# Reading a minibinder interface on a META domain protein, one mutant at a time

The residue to look at first on this target is a phenylalanine on a strand, its ring available to a partner, with an arginine and an asparagine close by in sequence. A binder here has to cover that greasy ring while satisfying polar and charged neighbours. The target is a META domain-containing protein from a Rikenellaceae bacterium, and the binder is a 76-residue minibinder. Nothing below was measured: the structures, and every gain or loss in binding, are computer predictions.

Target sequence: MKRFLMAMIAAATVVACSTEQPTTLENTEWKLVELRGENSPAFAAEPDTFFFSLTEENGLTGVGACNRFFGNYRIGGLDTLMLSPMGMTQMACPNIELEDEFVKMLYEVNTYSIEGNRLVLFNEGEKVAEMEAVAEQK

Starting binder sequence: SDLDRMERQLERALEEIRREGDRELEQMARANLREVRRLKREEARAARSGRRGRPPPRYRMLFGPNQFEPMRNFLQ

Here is the predicted structure of the unmutated complex.
């Protein structure tokens, strides 16, 4: 005789595990969490700031503290990445110094790794930033 | 305007890249051109609906006329 409660528990756990998808470097919005070992409240203060995305045809787009930027990226080998912001707005805002550091960091990146929903960015083996994938929303 | 200047610079860069035959750089230049043109359309739309007369944001190129040289060298 089979127990009805055991079957329900097993079925629920199996279904939940089968729906996850791996996070990819491209076509993901990457939100800044940590810059050069520091996490500032400014990074999380507004949802649509301190992020970038890598788009089709090697496009880079993003926002610093208040300024929108765009440019290019290239991927090479297994983990090589180059980011090159090329154009940006020039608005003043309270966190402009952090914006400048964010953009400077992007130019420094030469390798990356992805661990779950986290993107870690490196310059010559030294971690320079951590980013987190932004969950899909409606 | 700043965006008009950026567009002209990207168009010149695209012409040079096409003569070199680097397809990947050509895609990059076209992507940047599309973004600049999209921003120009957004500014035009905002100007038609804006009553405050607030000027559009200033833009700057973060690289000079050789803006694709780092990407070209990265692949070497």
């Amino acid at each position: 005789m089979k127990r009805f409660l055991m079957a329900m528990i097993a079925a629920a756990t199996v279904v939940a595990c089968s729906t996850e998808q791996p996070t990819t470097l491209e076509n993901t919005e990457w939100k800044l969490v940590e810059l050069r070992g520091e996490n500032s409240p400014a990074f999380a203060a507004e949802p649509d700031t301190f992020f970038f995305s890598l788009t089709e045809e090697n496009g880079l787009t993003g926002v610093g503290a208040c300024n929108r930027f765009f440019g290019n990226y290239r991927i090479g080998g297994l983990d090589t990445l180059m980011l090159s912001p090329m154009g940006m707005t020039q608005m003043a805002c309270p966190n402009i110094e952090l914006e400048d550091e964010f953009v400077k960091m992007l130019y420094e990146v030469n390798t990356y790794s992805i661990e779950g929903n986290r993107l870690v960015l490196f310059n010559e083996g030294e971690k320079v930033a951590e980013m987190e994938a932004v969950a899909e929303q409606k | 305007s700043d965006l008009d200047r950026m567009e002209r610079q990207l168009e010149r860069a695209l012409e040079e890249i096409r003569r070199e035959g680097d397809r990947e750089l050509e895609q990059m230049a076209r992507a940047n051109l599309r973004e600049v043109r999209r921003l120009k359309r957004e500014e035009a739309r905002a100007a038609r609906s804006g009553r405050r007369g607030r000027p559009p944001p200033r833009y700057r190129m973060l690289f000079g006329p050789n803006q694709f040289e780092p990407m070209r060298n990265f692949l070497q």

The phenylalanine is the target's Phe70, between Arg68 and Asn72. In the starting model, the binder's second helix lies over it: Asn32, Glu35, Val36 and Leu39 all pack on the ring, and Met6 from the first helix joins them. Around this patch, binder Glu24 pairs with target Arg74, Arg34 with Glu57, and Glu42 with Arg68.

The binder's other half is a strand and loops running along a methionine-rich stretch of the target, Met82 to Met91. There Arg60 and Leu62 form backbone-to-backbone hydrogen bonds with Met88 and Met86, and Tyr59 rests on Thr89. Each mutant below is compared with the parent, meaning the best design so far.

## 1. Tyr59Asn

Tyr59Asn underperforms the parent in silico, so the starting design remains the parent. Residue 59 sits on the binder's strand, where the tyrosine packs on target Thr89. The mutant's model is too uncertain at this position to say what Asn59 touches. A likely reason for the drop is that asparagine is smaller and polar, and has no aromatic ring to lay against the threonine.

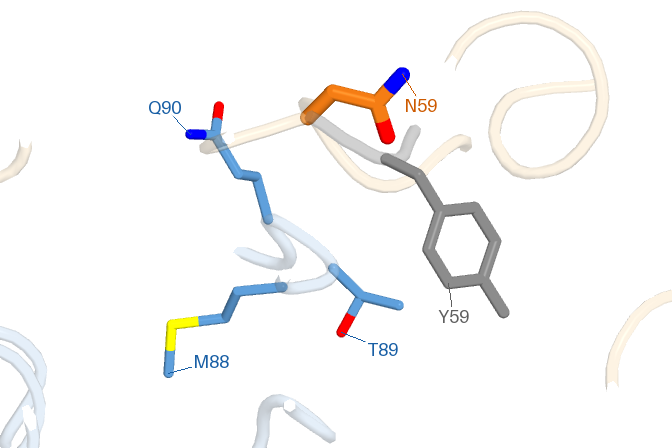
Close-up of Tyr59Asn, with the old side chain in gray, the new one in orange and target residues Met88, Thr89 and Gln90 in blue. Here and below, any dashes link polar atoms that lie close in one sampled model; the text goes by what most predictions agree on, which may be fewer bonds.

## 2. Pro57Trp + Pro70Met

For Pro57Trp + Pro70Met, the predicted effect is negative, and the parent is kept. Both prolines are in loops: Pro57 packs on target Thr89, and Pro70 on Met82. Neither new side chain is placed reliably in the model, so there are no new contacts to compare. Both replacements swap a rigid residue for a larger, more flexible one, which may unsettle the loops, but the pair can't show which change matters.

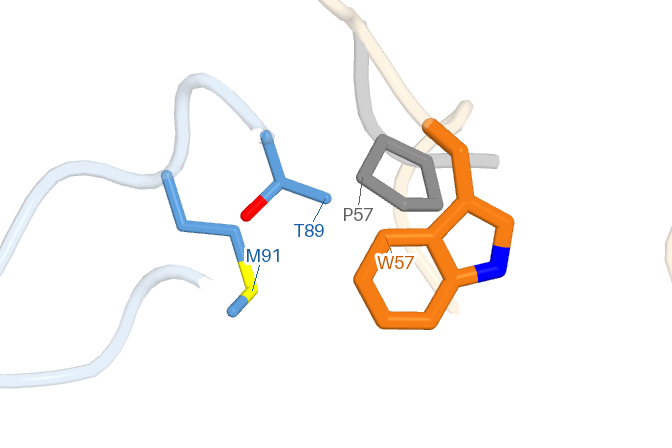
Close-up of Pro57Trp, with target residues Thr89 and Met91.

## 3. Gln27Arg + Tyr59Trp

Gln27Arg + Tyr59Trp outperforms the parent in silico by a large margin and becomes the new parent. On the strand, Tyr59 touches only Thr89, whereas Trp59 packs on Arg68, Phe70, Gly87, Met88 and Thr89. On the second helix, residue 27 makes only marginal contact before and after, with Arg27 grazing Asn58.

The model also loses some contacts from Met71 and Phe74. The larger aromatic surface of tryptophan is the more visible explanation for the gain, though the arginine arrived with it and may contribute.

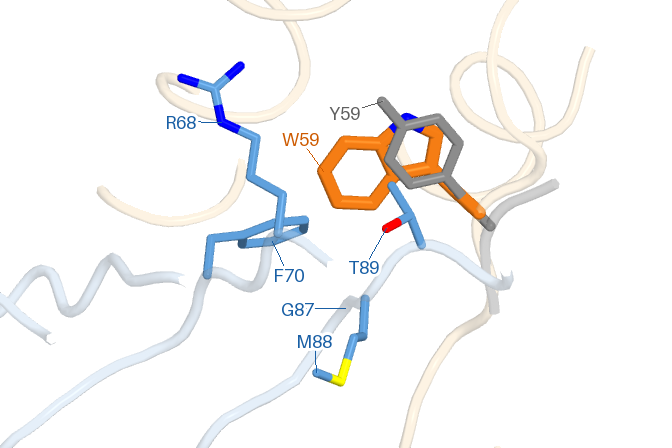
Close-up of Tyr59Trp, with target residues Arg68, Phe70, Gly87, Met88 and Thr89.

## 4. Met28Tyr + Arg60Ala

With Met28Tyr + Arg60Ala, computed binding goes down sharply, and the parent stands. In the parent, Met28 on the second helix packs on target Asn72 and makes a backbone hydrogen bond to it. Arg60 on the strand pairs backbone to backbone with Met88 and packs on Gln90.

Neither replacement has a trustworthy position in the mutant's model. Tyrosine is bulkier and more rigid than methionine, and alanine strips away arginine's length and charge. Either could hurt, and this mutant doesn't separate them.

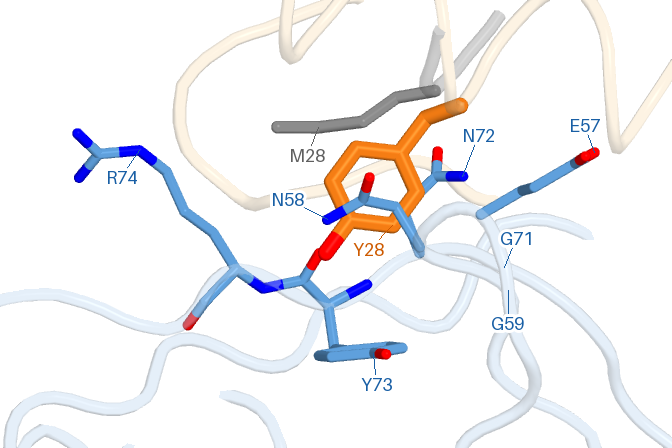
Close-up of Met28Tyr, the mutant laid onto the parent's pose, with target residues Glu57, Asn58, Gly59, Gly71, Asn72, Tyr73 and Arg74.

## 5. Gly53Arg + Trp59Tyr

Gly53Arg + Trp59Tyr makes the modelled interaction much weaker, so Trp59 stays in the parent. Tyr59 keeps only the contact with target Thr89, giving up Arg68, Phe70, Gly87 and Met88. Residue 53, in a loop, has no steady target contact as glycine or as arginine.

Elsewhere, Leu39 stops packing on Phe70 and the Glu42 salt bridge with Arg68 disappears, while Phe63 and Met71 pick up contacts. The smaller aromatic surface at 59 is a reasonable explanation, but a contribution from Arg53 can't be excluded.

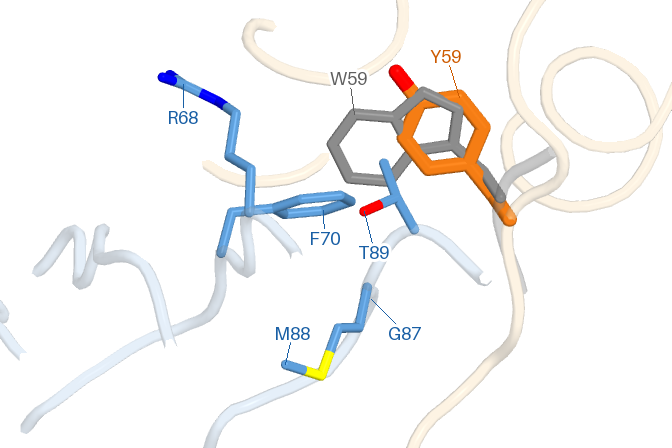
Close-up of Trp59Tyr, with target residues Arg68, Phe70, Gly87, Met88 and Thr89.

## 6. Met6Thr + Phe63Leu

The predicted effect of Met6Thr + Phe63Leu is negative, and the parent is unchanged. Met6, on the first helix, packs on the target's Phe70 ring; Thr6 scarcely reaches it. In the loop, Leu63 still packs on Tyr107, as Phe63 does, and adds Met86. Met61 gains a contact with Met86 too.

The loss at position 6 fits the result better than the gains at 63 do, since threonine offers less greasy surface to an aromatic ring. That remains an inference from a double mutant.

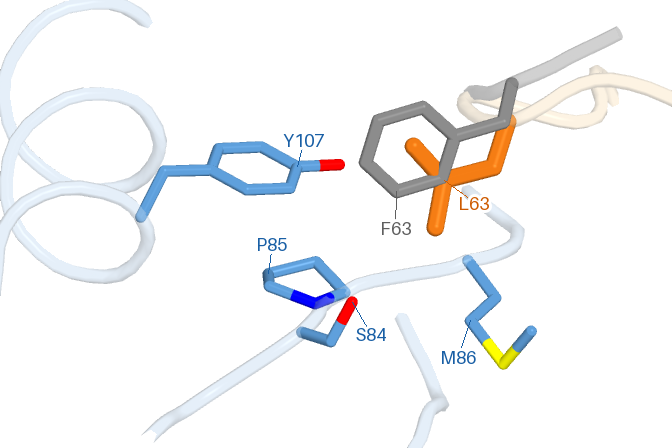
Close-up of Phe63Leu, with target residues Ser84, Pro85, Met86 and Tyr107.

## 7. Leu62His + Phe63Leu

Leu62His + Phe63Leu underperforms the parent in silico and isn't carried forward. Leu62 packs on target Pro85, Met86, Gly87 and Met88. His62 keeps the backbone pairing with Met86 and packs on that residue, but loses the other three. In exchange it packs on Tyr107 and hydrogen-bonds to it through both backbone and side chain.

Leu63, meanwhile, only grazes Met86. The new hydrogen bonds evidently don't make up the difference in the prediction, perhaps because a polar ring suits this greasy stretch less well than leucine.

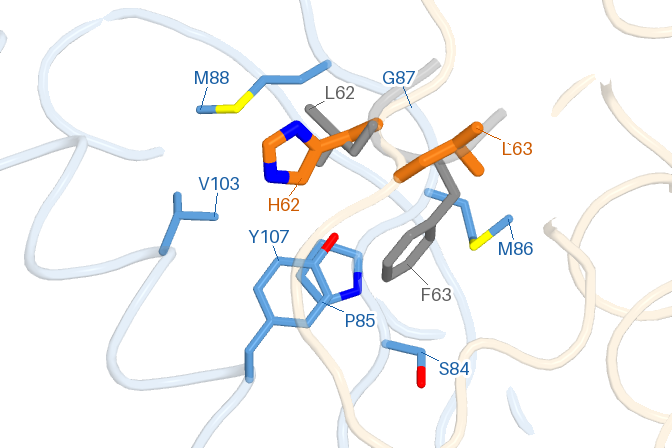
Close-up of Leu62His and Phe63Leu, with target residues Ser84, Pro85, Met86, Gly87, Met88, Val103 and Tyr107.

## 8. Glu35Gln

Glu35Gln leaves computed binding essentially level, and the parent is retained. Residue 35 is on the second helix, over target Phe70, and both side chains pack on that ring. Gln35 also hydrogen-bonds to the backbone of Leu60 and Gly71, and nearby Ala31 and Asn32 gain contacts with Asn58 and Asn72.

Those additions bring no predicted benefit. The two side chains are nearly the same size, which may be why the swap is tolerated; the negative charge itself seems to matter little here.

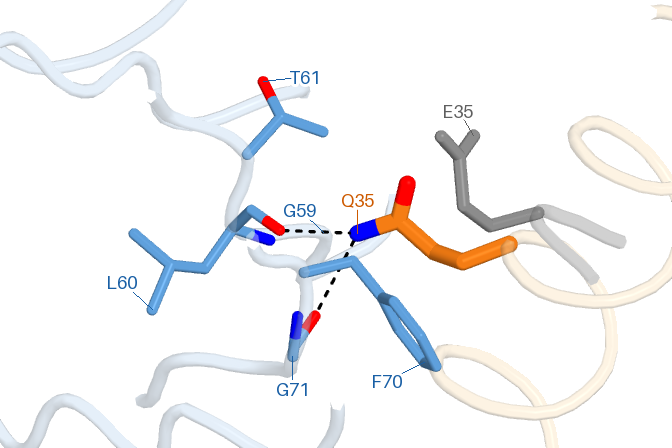
Close-up of Glu35Gln, with target residues Gly59, Leu60, Thr61, Phe70 and Gly71.

## 9. Asn32Tyr

Asn32Tyr sends computed binding down by a large amount, so the parent keeps its asparagine. Asn32, on the second helix, packs on target Phe70 and hydrogen-bonds to Asn72. Tyr32 still packs on Phe70, adds Met86, and hydrogen-bonds to the Met86 backbone, but the bond to Asn72 is gone. Met28 also stops packing on Asn72.

More contact surface doesn't mean a better fit here. A compact polar residue probably suits this spot beside Asn72 better than a bulky ring.

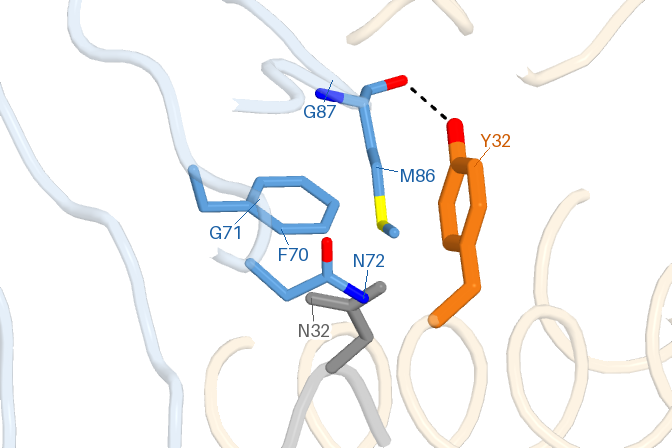
Close-up of Asn32Tyr, with target residues Phe70, Gly71, Asn72, Met86 and Gly87.

## 10. Pro57Asn

Pro57Asn weakens the modelled interaction, and the parent holds. This loop residue lies just before the strand. Proline and asparagine alike pack on target Thr89, so the contacts don't account for the drop. One possibility is that proline's rigidity helps hold the loop in its binding shape, which the more flexible asparagine wouldn't do.

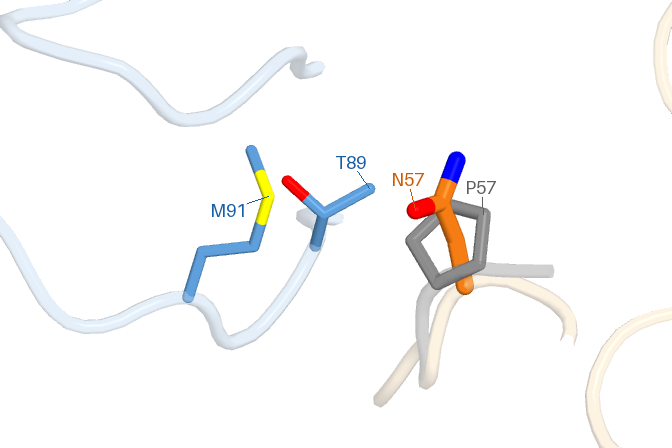
Close-up of Pro57Asn, with target residues Thr89 and Met91.

## 11. Phe63Thr

Phe63Thr outperforms the parent in silico and replaces it. In the loop, Phe63 packs on target Tyr107, while Thr63 has no steady contact with the target at all. The contact list would suggest a loss, so it doesn't explain the gain. Perhaps a small, partly polar residue is simply more comfortable than a large greasy one at a position with so little to hold on to.

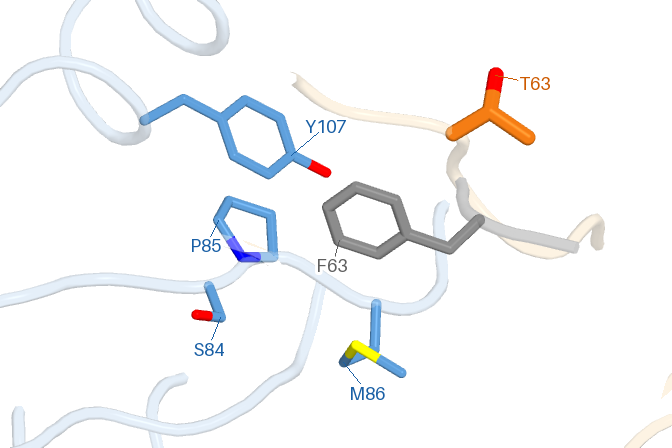
Close-up of Phe63Thr, with target residues Ser84, Pro85, Met86 and Tyr107.

## 12. Arg60Phe

The predicted effect of Arg60Phe is negative, leaving the parent as it was. On the strand, Phe60 preserves what Arg60 does: the backbone pairing with target Met88 and the packing on Gln90. Phe68 even gains a contact with Val103. The contacts therefore leave the drop unexplained, though the loss of arginine's positive charge is one candidate.

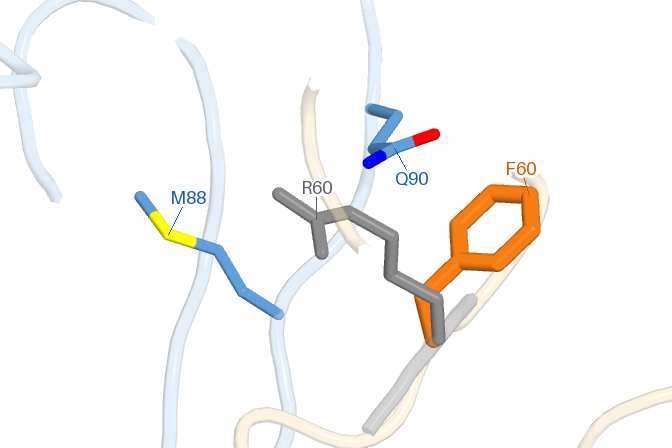
Close-up of Arg60Phe, with target residues Met88 and Gln90.

## 13. Glu42Ala + Leu75Phe

Glu42Ala + Leu75Phe brings computed binding down, and neither replacement is kept. Glu42, on the second helix, forms a salt bridge with target Arg68, which alanine cannot make. Near the binder's end, Leu75 packs on Met86, but Phe75 finds no steady contact. Met28 also loses its backbone hydrogen bond to Asn72, while Ala31 gains packing on Asn58.

Losing a charge partner for Arg68 is a plausible cause, but the change at 75 came along and may share the blame.

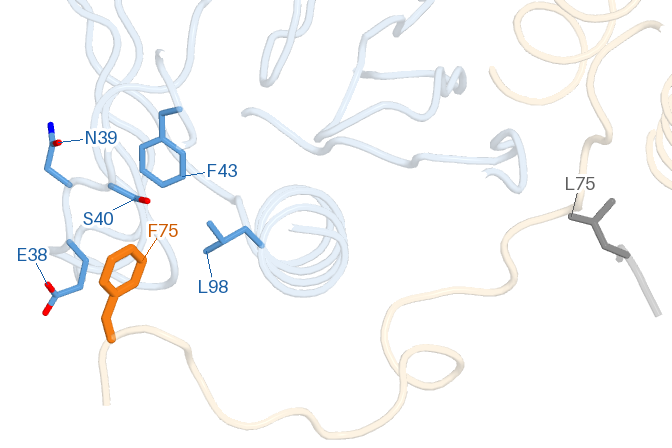
Close-up of Leu75Phe, the parent laid onto the mutant's pose, with target residues Glu38, Asn39, Ser40, Phe43 and Leu98.

## 14. Met6Asn + Met61Ile

Met6Asn + Met61Ile has a strongly negative predicted effect, so the parent continues. Met6 packs on target Phe70 from the first helix, and Met61, on the strand, just brushes Met86. The model doesn't settle either new side chain, so no replacement contacts can be read. Asparagine is a polar substitute for a residue that covers a greasy ring, which may explain much of the loss, but the isoleucine isn't cleared.

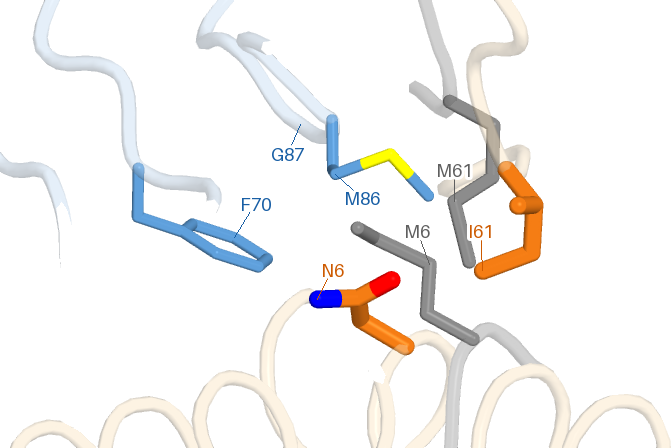
Close-up of Met6Asn and Met61Ile, the mutant laid onto the parent's pose, with target residues Phe70, Met86 and Gly87.

## 15. Leu62Phe + Met71Arg

Leu62Phe + Met71Arg underperforms in silico, and the parent survives. Phe62 keeps the backbone pairing with target Met86 and the packing on Pro85 and Met86, but loses Gly87 and Met88. In the later loop, Met71 packs on Met86, whereas Arg71 has no steady contact. Pro65 also comes away from Tyr107.

Arginine is a poor chemical match for a methionine contact, and the phenylalanine covers less of the target than leucine. The two effects can't be told apart.

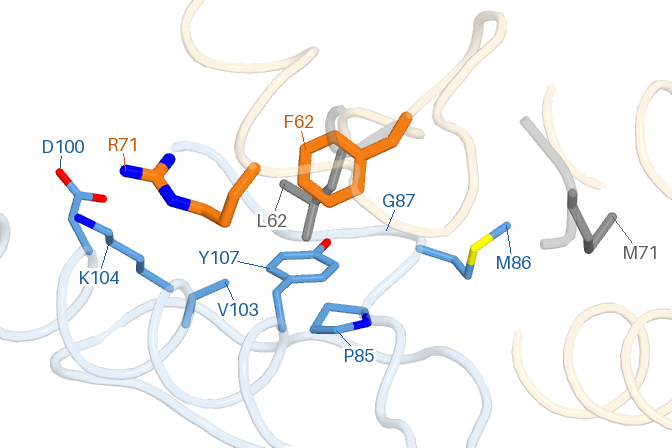
Close-up of Leu62Phe and Met71Arg, with target residues Pro85, Met86, Gly87, Asp100, Val103, Lys104 and Tyr107.

## 16. Arg58Tyr + Pro70Leu

With Arg58Tyr + Pro70Leu, the modelled interaction gets weaker, and the parent stays in place. Tyr58, in the loop before the strand, keeps the backbone pairing with target Gln90. At position 70, proline grazes Ser84 and leucine grazes Met82.

The whole binder shifts in this model: Leu10, Met28 and Met71 gain contacts while Pro65 loses Tyr107. With the pose moving and two replacements present, the contacts give no clear reason for the drop.

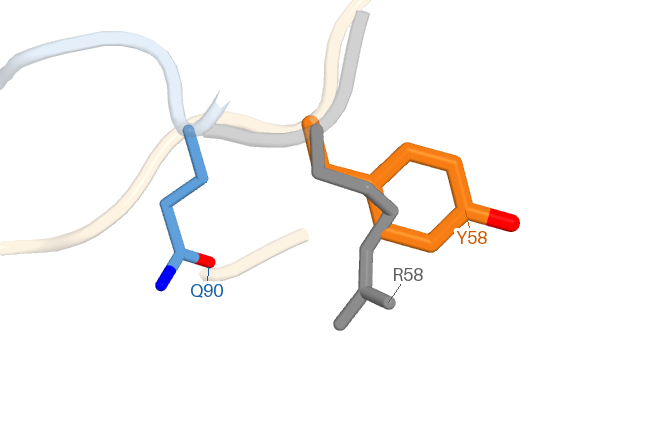
Close-up of Arg58Tyr, with target residue Gln90.

## 17. Asn32Tyr + Arg60Gln

Asn32Tyr + Arg60Gln is far below the parent in computed binding, and the parent remains. Asn32 packs on target Phe70 and Met86 and hydrogen-bonds to Asn72. Tyr32 packs on Gly71, Asn72 and Met86, without that hydrogen bond or the Phe70 contact. On the strand, Gln60 keeps the backbone pairing with Met88 and the packing on Gln90, and adds a side-chain hydrogen bond to Gln90.

The bulky ring at 32 is the likelier problem, since tyrosine alone at that position also gives a large predicted loss.

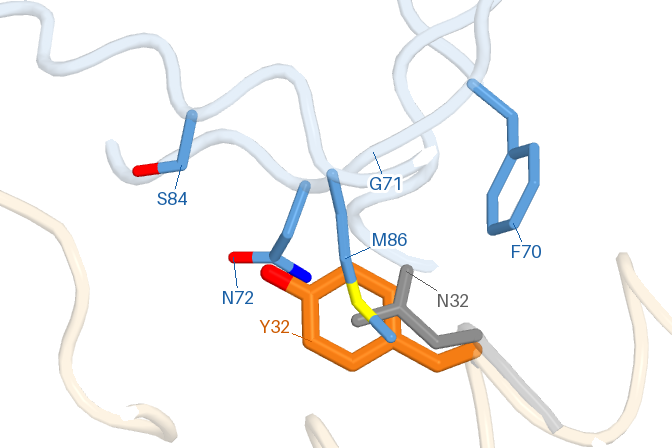
Close-up of Asn32Tyr, with target residues Phe70, Gly71, Asn72, Ser84 and Met86.

## 18. Met28Ile

Met28Ile makes next to no difference to predicted binding, so the parent is left alone. On the second helix, both side chains pack on target Asn72 and Arg74. The isoleucine model lacks the backbone hydrogen bond from residue 28 to Asn72, apparently at little cost. A mid-sized greasy side chain seems to be enough here, whether or not it is branched.

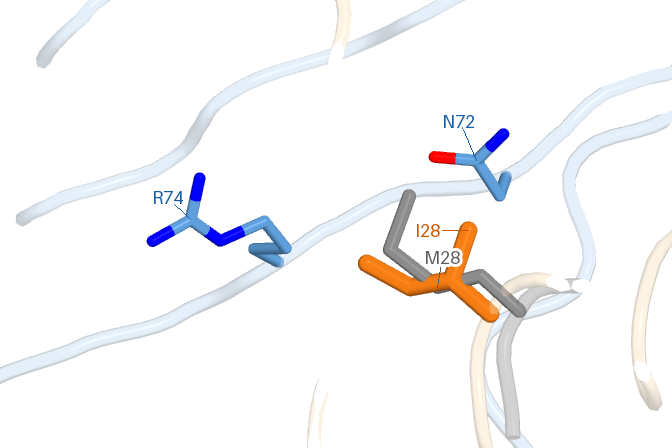
Close-up of Met28Ile, with target residues Asn72 and Arg74.

## 19. Ser49Arg + Gln67Ala

Ser49Arg + Gln67Ala has a positive predicted effect, and both replacements are carried forward. Residue 49, towards the end of the second helix, has no steady target contact before or after. Gln67, in a loop, only grazes target Met82, and Ala67 loses even that.

The gains appear elsewhere: Leu10 packs on Met86, Met28 on Asn58, and Glu35 on Thr61. How two residues away from the interface would cause this isn't clear from the contacts, and neither can be credited alone.

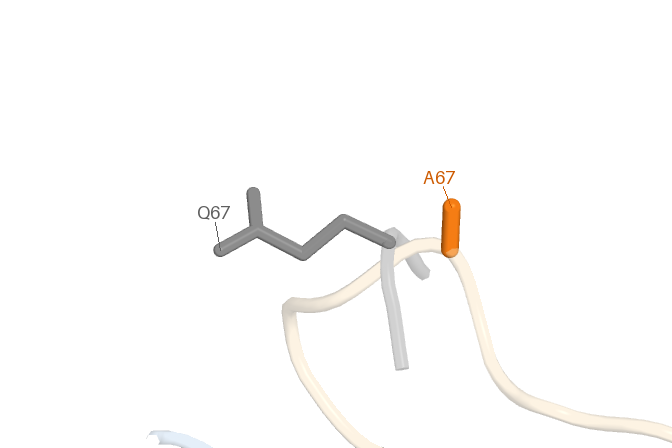
Close-up of Gln67Ala, with no target residue close enough to be drawn.

## The final design

The best design overall is this last mutant, predicted to bind far better than the starting design. It carries Gln27Arg, Ser49Arg, Tyr59Trp, Phe63Thr and Gln67Ala.

Final binder sequence: SDLDRMERQLERALEEIRREGDRELERMARANLREVRRLKREEARAARRGRRGRPPPRWRMLTGPNAFEPMRNFLQ

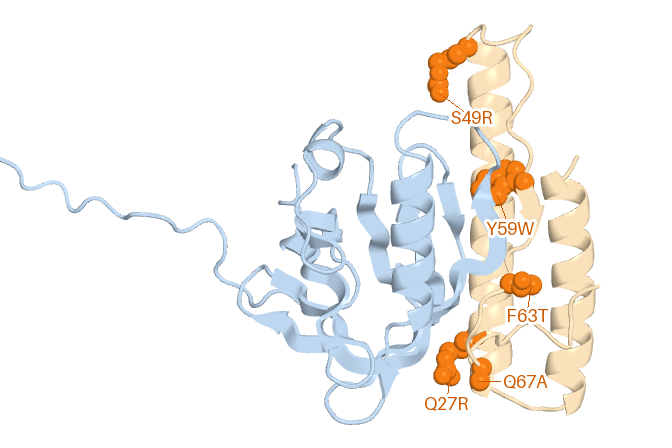
The whole final complex, with the target in pale blue, the binder in pale orange and the side chains that differ from the start as orange spheres.

## What this target wants from a binder

The predictions favor a broad aromatic residue at binder position 59, lying across target Arg68, Phe70 and the Gly87 to Thr89 stretch. Tryptophan does best there. Asparagine loses on its own, and both comparisons of tryptophan with tyrosine point the same way, though each included a second change.

Over Phe70 and Asn72, the second helix favors a compact asparagine at 32; tyrosine is strongly disfavored. Position 28 accepts methionine or isoleucine, while tyrosine was tried only in a poor double mutant. Position 35 takes glutamate or glutamine equally well. Methionine at 6 looks worth keeping as greasy cover for Phe70, since both polar substitutes came in losing pairs.

Along the methionine-rich stretch, leucine at 62 is the safest choice, with the doubt that histidine and phenylalanine were each tested alongside another change. Proline at 57 and arginine at 60 are favored, even though the contacts don't show why. Glutamate at 42 offers Arg68 a charge partner, and its loss may be costly.

What to avoid, on these predictions, is adding bulk beside Asn72, putting polar groups where the binder covers greasy surface, and judging a mutant by its number of contacts. Threonine at 63 touches nothing steadily, yet is preferred to phenylalanine.